The target is the regulatory protein RecX from a Saprospiraceae bacterium, shown here as a stretch that may be only one of its domains.

Target sequence: MYLSKENLILKLRHYCAYQDRCQSEVEQKLRKLGADEEMEGEVILHLLQEGFLNEERFAKSYARGKFRHLQWGRIKIRAGLQAKKVSEPLLKIAMMEIDENEYRQTLHQLLERDMEHYGDKSKVIQHLLAKGFEYELILESMKTM

Starting binder, a 76-residue minibinder: SAEKPLRRLRRFFLIQILQLIQVLRASKSFPGAPKEERDEFLKDLIEYIIELREKFFEKVEEAIEEVMKEEEEEEE

In silico complex, binder last:
């Protein structure tokens, strides 16, 4: 069933207002709603002009959110933003939203918790690498235990 | 005739320009970083702009081919 341009704009405003979105997510949503290439471009341009679609706002929210709520390391956050086709300059700007001192404190707290849980340095390193923390920082944090 | 490919090209260009303006506006906060980080960011920004230029030329070529093909079909 085809939706009118006006109906698509209303749906996509809601989609963007509920949670910050990147252009690739908006494109995917529009395709699921049956939009063709012409309609996709028209709706995206409208959302950009209104400020509902904003890649900078999305990238910053993503980085803050993944760090604060899932305690992801920077490597994993960067990979997630790359998968959503966020540009490299915006990636760098978004990563600056993560305070370096706060990042290192979170890593250290996770290290202590994981050592208590696993009791094995090798398993702790593997787990923190999987969460996207830098190997060199993990080792550095271990030295200060 | 030729208007549809040109409207598509104009829309593509406007989307890219709006995204570029967003990147440039966001970049205003970056000059406070150490010189080495600023140099790396500038390199990334230049590479992004080069990629944008390449996409633009690809879309222009596609639009020209589309316009020329449509005019051939109309003449026959």
């Amino acid at each position: 069933m085809y939706l009118s341009k006006e109906n698509l704009i209303l749906k996509l405003r809601h989609y963007c207002a509920y949670q910050d979105r990147c252009q690739s997510e908006v494109e995917q949503k529009l395709r699921k709603l049956g939009a063709d290439e012409e309609m996709e471009g028209e709706v995206i341009l409208h959302l950009l002009q209104e400020g509902f679609l904003n890649e900078e706002r999305f990238a910053k929210s993503y980085a803050r959110g993944k760090f604060r709520h899932l305690q992801w390391g920077r490597i994993k956050i960067r990979a997630g933003l790359q998968a959503k086709k966020v540009s490299e300059p915006l990636l760098k700007i978004a990563m600056m939203e993560i305070d370096e001192n706060e990042y290192r404190q979170t890593l250290h707290q996770l290290l202590e918790r994981d050592m208590e849980h696993y009791g094995d340095k090798s398993k702790v390193i593997q787990h923190l690498l999987a969460k996207g923390f830098e190997y060199e920082l993990i080792l550095e944090s271990m030295k200060t235990m | 005739s030729a208007e549809k490919p040109l409207r598509r090209l104009r829309r593509f260009f406007l989307i890219q320009i709006l995204q570029l303006i967003q990147v440039l506006r966001a970049s205003k906060s970056f000059p406070g970083a150490p010189k080495e980080e600023r140099d790396e960011f500038l390199k990334d920004l230049i590479e992004y702009i080069i990629e944008l230029r390449e996409k633009f030329f690809e879309k222009v070529e596609e639009a020209i081919e589309e316009v020329m093909k449509e005019e051939e079909e109309e003449e026959e």

Every structure and every outcome below was computed by a model, and none has been checked by experiment.

The first step made four changes in the starting design, which served as the parent sequence: I15L on helix 1, and E40A, F41V and Y48M on helix 2. Together they were predicted to impair binding, so the parent sequence stayed as it was. The binder's Ile15 had rested against the target's Ile44, Leu45 and Leu48; Leu15 no longer reached Leu48. Val41 kept the target's Lys92 and Ile93 but lost Pro89, which Phe41 had also covered. Met48 held on to Ser87 and Pro89, and Ala40 sat more firmly against Lys92. A likely reason for the loss is that valine offers less greasy surface than phenylalanine, though the four changes cannot be separated.

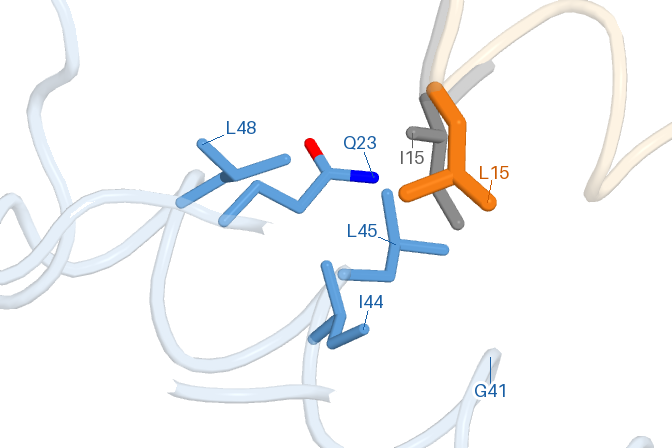
Close-up of I15L, with the old side chain in gray, the new one in orange and the target's Gln23, Gly41, Ile44, Leu45 and Leu48 in blue. Throughout, dashed lines are the polar contacts of just the one model drawn; a bond that most other predictions lack is treated as absent in the text.

The next step changed the end of helix 1 and the loop after it: F30L, P31V and A33R. This variant was expected to be a far stronger binder, and it became the new parent sequence. The binder's Phe30 had touched only the target's Met96, whereas Leu30 met both Ile93 and Met96. Ala33 had made no steady contact; Arg33 lay against Met96 and hydrogen-bonded to its backbone. Residue 31 touched nothing steadily before or after. The extra contacts at 30 and 33 probably contributed, but the set does not show how much each was worth.

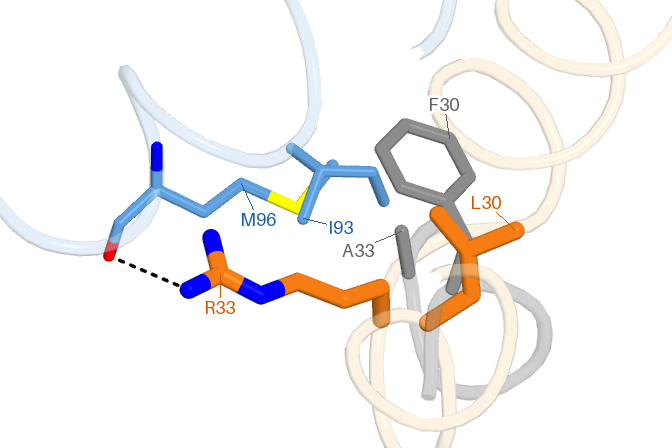
Close-up of F30L and A33R beside the target's Ile93 and Met96.

Then came I15H and L30I on helix 1, with R33W in the loop. The set was expected to hurt binding, and the parent sequence was kept. His15 touched only the target's Leu48, where Ile15 had also covered Gly41, Ile44 and Leu45. Ile30 lost the steady contacts that Leu30 had made with Ile93 and Met96. Trp33 did spread over Lys92, Ile93 and Met96, but without the hydrogen bond of Arg33. Histidine is more polar than isoleucine, which probably suits this oily patch poorly.

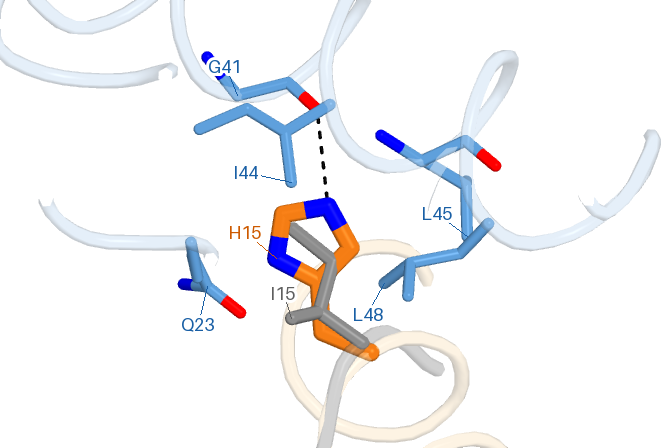
Close-up of I15H, with the target's Gln23, Gly41, Ile44, Leu45 and Leu48.

In the following step A26V on helix 1 was combined with L45F and Y48A on helix 2. Binding was predicted to be far weaker, and the parent sequence did not change. In that parent, the binder's Ala26 sat against the target's Glu56 and Ile93, Leu45 only grazed Pro89, and Tyr48 covered Ser87 and Pro89. For the variant, the model gave no arrangement of the two proteins that could be trusted, so its new contacts cannot be read. The loss of tyrosine's large aromatic surface at 48 may have mattered, but nothing here isolates it.

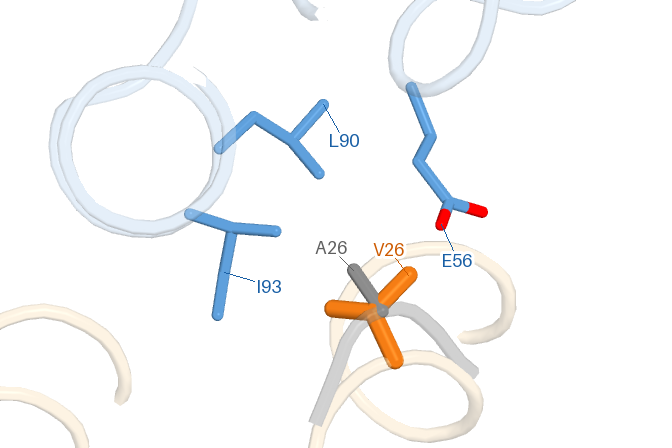
Close-up of A26V, with the target's Glu56, Leu90 and Ile93.

The next set was R11Y and Q19L on helix 1, plus R33F in the loop. It was expected to bind about as well as the parent sequence, which was retained. Arg11 had formed a salt bridge with the target's Glu42; Tyr11 replaced it with a hydrogen bond and added contact with Leu45. Leu19 gave up a hydrogen bond to Gln23 and contact with Glu55. Phe33 still covered Met96 but lost the bond to its backbone. On this reading, gains and losses roughly cancelled.

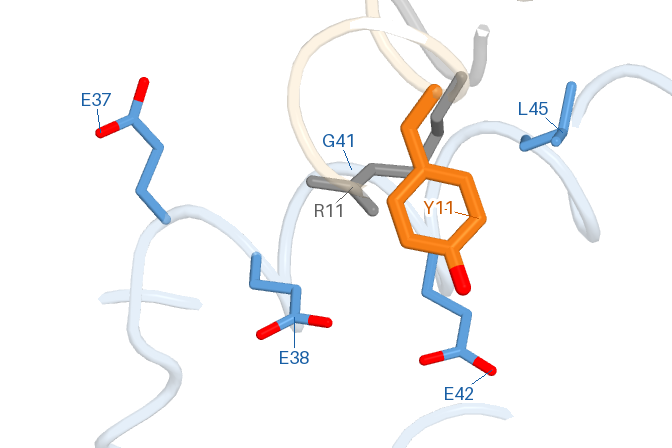
Close-up of R11Y, with the target's Glu37, Glu38, Gly41, Glu42 and Leu45.

Position 11 changed again in the next step, R11I, together with S29Q on helix 1 and M68G on helix 2. The combination was predicted to improve binding and became the parent sequence. Ile11 gave up the salt bridge with the target's Glu42 and the contact with Glu38, keeping Gly41 and Glu42 as neighbors. Gln29 kept Ser29's hydrogen bond to Lys60 and its contact with Ile93, and added a hydrogen bond to Glu56. Residue 68 had no steady contact either way. Glutamine's neutral amide can pair with both an acid and a base, which may be why it suited the space between Glu56 and Lys60.

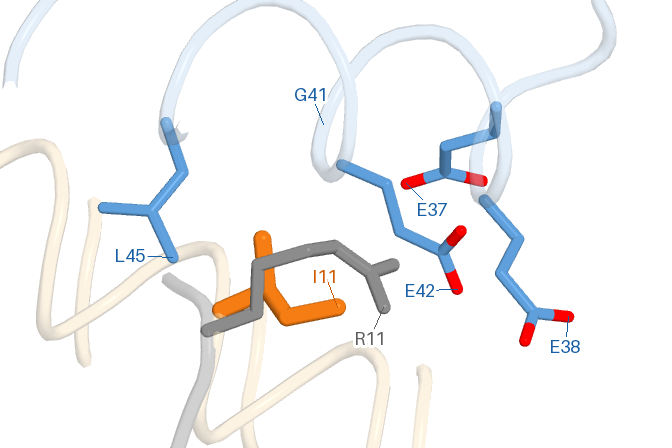
Close-up of R11I, with the target's Glu37, Glu38, Gly41, Glu42 and Leu45.

L18G and Q29R on helix 1 were then tried with R33W in the loop. The result was expected to be a weaker binder, so the parent sequence stood. Gly18 lost the light contacts Leu18 had made with the target's Leu45, Leu48 and Gln49. Arg29 gained a salt bridge with Glu56, but its positive charge also lay close to that of Lys60. Trp33 again reached Lys92, Ile93 and Met96. The like charges at 29 are a plausible cost, as is the missing side chain at 18.

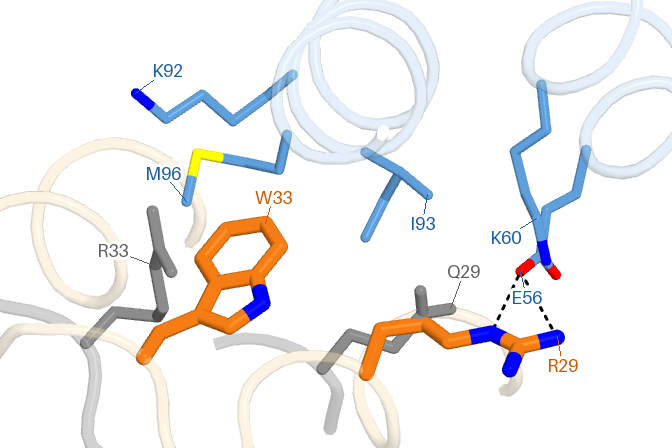
Close-up of Q29R and R33W, with the target's Glu56, Lys60, Lys92, Ile93 and Met96.

K4S and I21K on helix 1 and E40S on helix 2 came next. No real change in binding was predicted, and the parent sequence was kept. Lys4 had rested on the target's Glu38, which Ser4 only brushed. Residue 21 had no steady target contact in either form. At 40, glutamate had lain against Lys92; serine stayed there and added a hydrogen bond. Serine can evidently replace the acid here in the model, since a hydroxyl can also pair with lysine.

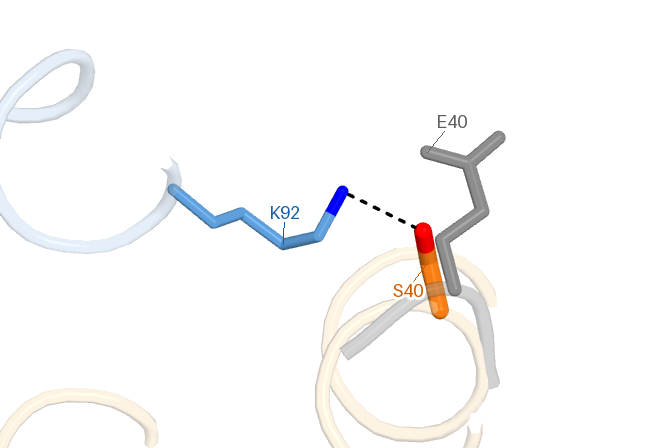
Close-up of E40S beside the target's Lys92.

Four changes followed: R8Q, I15R and A26I on helix 1, and F41L on helix 2. They were expected to hurt binding badly, and the parent sequence was unchanged. The binder settled in a shifted position. Ile15 had covered the target's Gly41, Ile44, Leu45 and Leu48; Arg15 left them all, forming salt bridges with Glu27 and Glu40 while lying close to the like-charged Arg31. Gln8 lost contact with Glu38, and Leu41 lost Pro89, although Ile26 gained Pro89 and Leu90. A charged side chain is a poor match for an oily patch, which may help explain the shift.

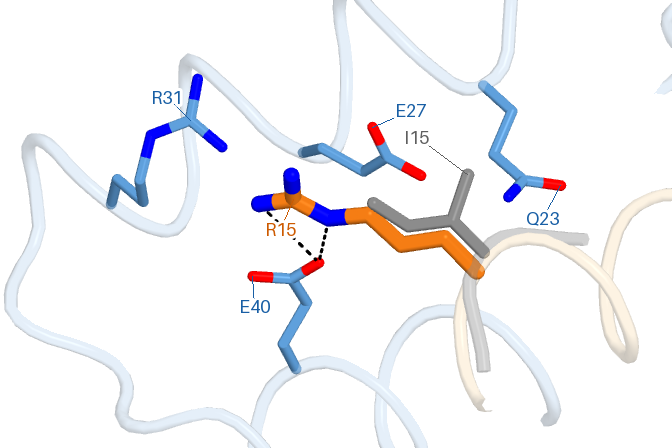
Close-up of I15R, with the old binder laid onto the new pose and the target's Gln23, Glu27, Arg31 and Glu40 shown.

The next step combined R7K, I11L and Q22A on helix 1 with K59H on helix 2. Predicted binding was about level with that of the parent sequence, which stayed in place. Lys7 kept the salt bridge with the target's Glu38 and added one with Glu42. Leu11 covered Glu38 as well as Gly41 and Glu42. Ala22 lost hydrogen bonds to Asn54 and to the backbone of Glu55 and Glu56, while His59 lost a salt bridge with Glu37. The gains near the start of helix 1 may have offset these losses.

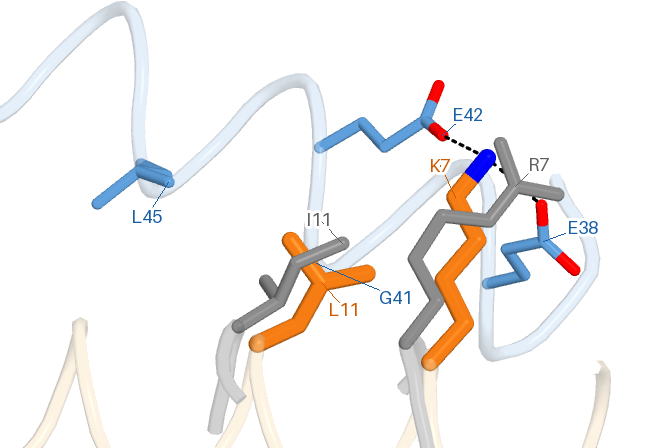
Close-up of I11L and R7K, with the target's Glu38, Gly41, Glu42 and Leu45.

L14V, I15Q and Q22H, all on helix 1, were tried together. This variant was expected to be a much weaker binder, and the parent sequence was kept. Val14 still touched the target's Leu45. Gln15 kept Ile44, Leu45 and Leu48 and hydrogen-bonded to the backbone of Gly41, so its contact list looks respectable. His22 lost the hydrogen bonds of Gln22 and merely brushed Glu56. The contacts do not fully explain so large a drop; one possible cost is burying a polar amide among oily residues at 15.

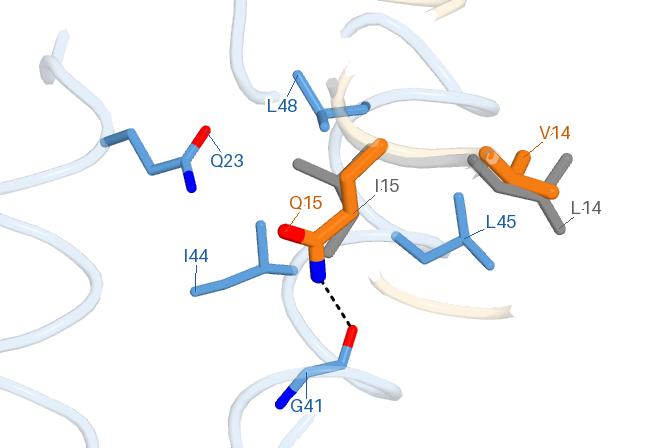
Close-up of I15Q and L14V, with the target's Gln23, Gly41, Ile44, Leu45 and Leu48.

Next came Q22T and K28L on helix 1, with E40S and D44A on helix 2. Binding was predicted to improve, and this variant became the parent sequence. Thr22 only skimmed the target's Asn54, Glu56 and Leu90, having lost Gln22's hydrogen bonds, and residue 28 had no steady contact before or after. Ser40 again hydrogen-bonded to Lys92. Asp44 had paired with Lys92 but also sat near the like-charged Glu88; Ala44 kept Glu88, Pro89 and Lys92 as neighbors without any charge. Relief from that repulsion may have outweighed the lost salt bridge, though the set does not prove it.

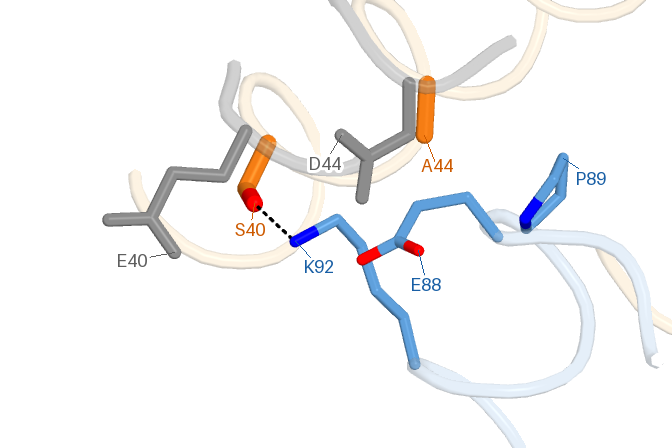
Close-up of D44A and E40S, with the target's Glu88, Pro89 and Lys92.

F13M and V23N on helix 1 were then paired with E74A on helix 2. The model expected no meaningful difference, so the parent sequence remained. Residues 13 and 74 had no steady target contacts in either form. Val23 had rested on the target's Pro89 and Leu90; Asn23 kept Leu90, lost Pro89 and gained a hydrogen bond to Ser87. That polar contact may have made up for the lost oily one.

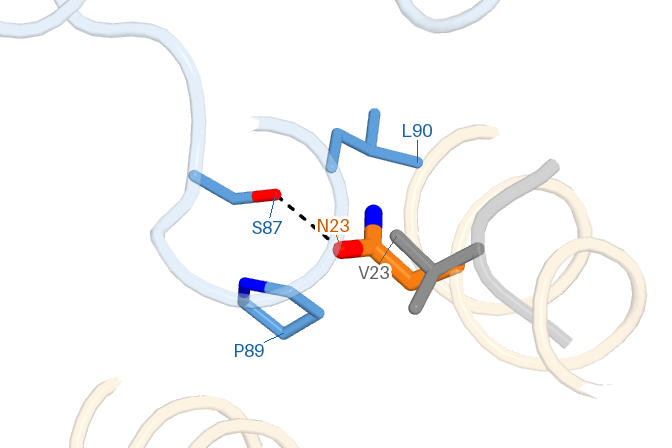
Close-up of V23N, with the target's Ser87, Pro89 and Leu90.

V23N returned in the next step, now with F12K and L14Q, all on helix 1. Predicted binding was again about the same, and the parent sequence was not replaced. Asn23 hydrogen-bonded to the target's Ser87 and this time touched both Pro89 and Leu90. Lys12 formed a salt bridge with Glu37, where Phe12 had made no steady contact. Gln14 still lay against Leu45, as Leu14 had. The new salt bridge brought no visible overall gain, perhaps because contacts of Ala26 with Glu56 and Ser40 with Lys92 were lost.

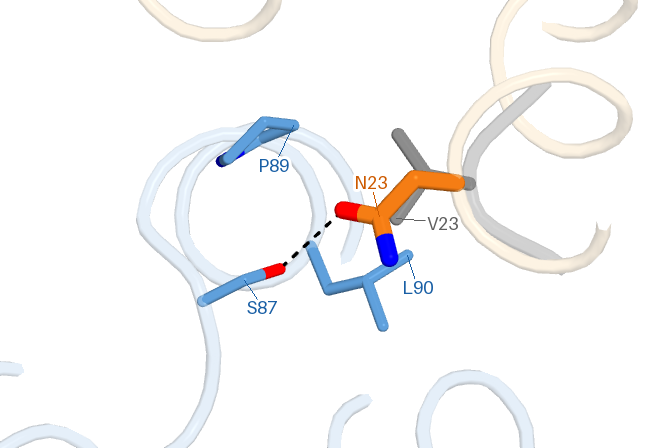
Close-up of V23N, made alongside F12K and L14Q, with the target's Ser87, Pro89 and Leu90.

Three more helix 1 changes followed: K4P, V23A and Q29N. They were expected neither to help nor to hurt noticeably, and the parent sequence carried on. Pro4 lost Lys4's faint touch on the target's Glu38. Ala23 only grazed Pro89 and Leu90, as expected for a smaller side chain. Asn29 kept the hydrogen bonds to Glu56 and Lys60 and the contact with Ile93. It carries the same amide group as glutamine, which probably explains why those contacts survived.

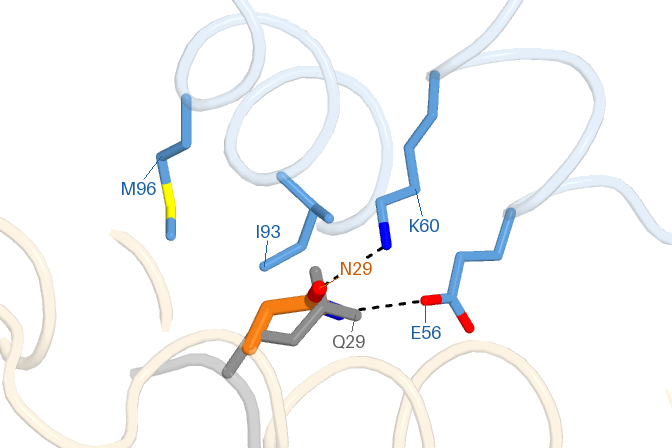
Close-up of Q29N, with the target's Glu56, Lys60, Ile93 and Met96.

A2E, I11F and L14Q on helix 1 were next combined with S40E on helix 2. Binding was predicted to be essentially unchanged, leaving the parent sequence in place. Phe11 kept the target's Gly41 and Glu42 and added Glu38 and Leu45. Gln14 stayed against Leu45. Glu40 still lay on Lys92 but without Ser40's hydrogen bond, and residue 2 had no steady contact. The broader reach of phenylalanine was apparently not worth much here, or was offset elsewhere.

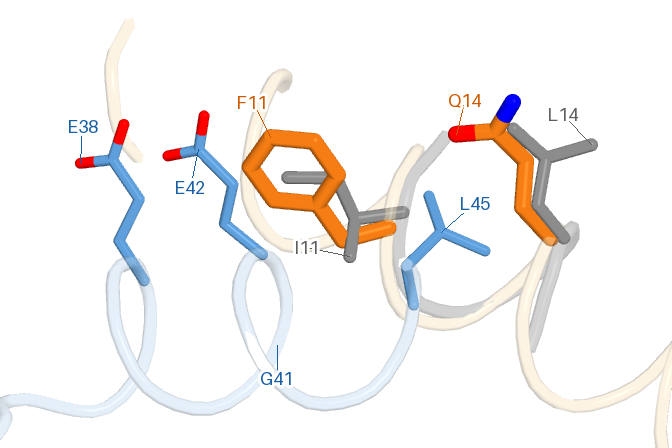
Close-up of I11F and L14Q, with the target's Glu38, Gly41, Glu42 and Leu45.

Another step put K4E and I15L on helix 1, R33L in the loop and K59Y on helix 2. The set was expected to weaken binding severely, and the parent sequence was kept. Glu4 lay close to the target's Glu38, which has the same charge. Leu15 held Ile44 and Leu45 but lost Gly41 and Leu48. Leu33 still covered Met96, and Tyr59 exchanged a salt bridge with Glu37 for a hydrogen bond. Repulsion at 4 and the poorer fit at 15 are both plausible causes, and the set does not separate them.

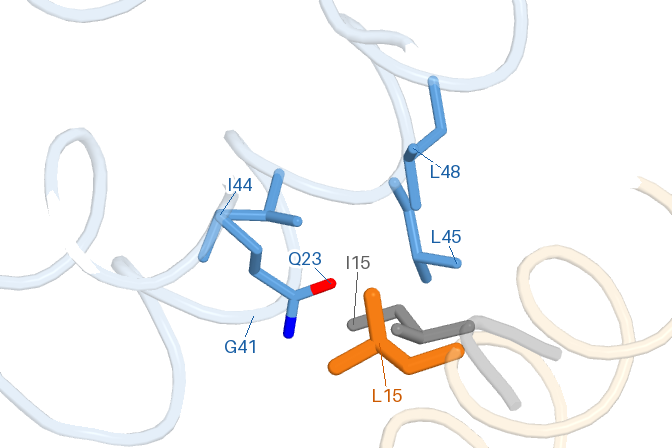
Close-up of I15L, made alongside K4E, R33L and K59Y, with the target's Gln23, Gly41, Ile44, Leu45 and Leu48.

The best design overall was therefore the parent sequence set by the step with Q22T, K28L, E40S and D44A, and it is predicted to bind far better than the starting design.

Final binder: SAEKPLRRLRIFFLIQILQLITVLRASLQLVGRPKEERDSFLKALIEYIIELREKFFEKVEEAIEEVGKEEEEEEE

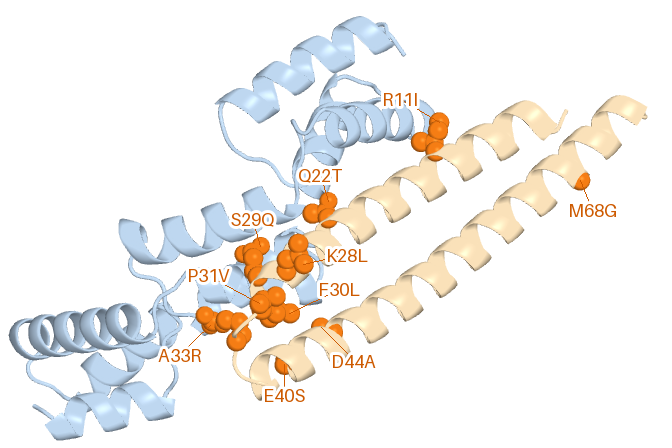
The whole final complex, with the target in pale blue, the binder in pale orange and the side chains that differ from the start as orange spheres.

What does this target want from a binder? The predictions favor an oily stripe along helix 1, centered on Ile15, which fills the patch formed by the target's Gly41, Ile44, Leu45 and Leu48. Every set that replaced Ile15, whether with leucine, histidine, glutamine or arginine, was predicted to do worse. Other changes were always present, but the pattern advises keeping isoleucine there.

At the end of that helix, Leu30 suits Ile93 and Met96, and a neutral amide at 29 can serve both Glu56 and Lys60; arginine there invites repulsion from Lys60. Position 33 should cover Met96. Arginine arrived there with a large predicted gain, while tryptophan appeared only in sets that lost ground.

On helix 2, the predictions favor keeping Phe41 against Pro89 and Ile93 and Tyr48 against Ser87 and Pro89, since the sets that changed them fared worse. Ala44, near Glu88, appears preferable to an acid, and serine at 40 can hydrogen-bond to Lys92, though glutamate there did about as well.

Some positions are forgiving. Position 11 took several oily or aromatic side chains, and 23 accepted valine, asparagine or alanine with little predicted change. Avoid placing charged or polar groups in the patch around Ile15, or an acid at position 4 near Glu38. Be wary of enlarging Ala26 too: both sets that did so were predicted to be far worse, though neither isolates that change.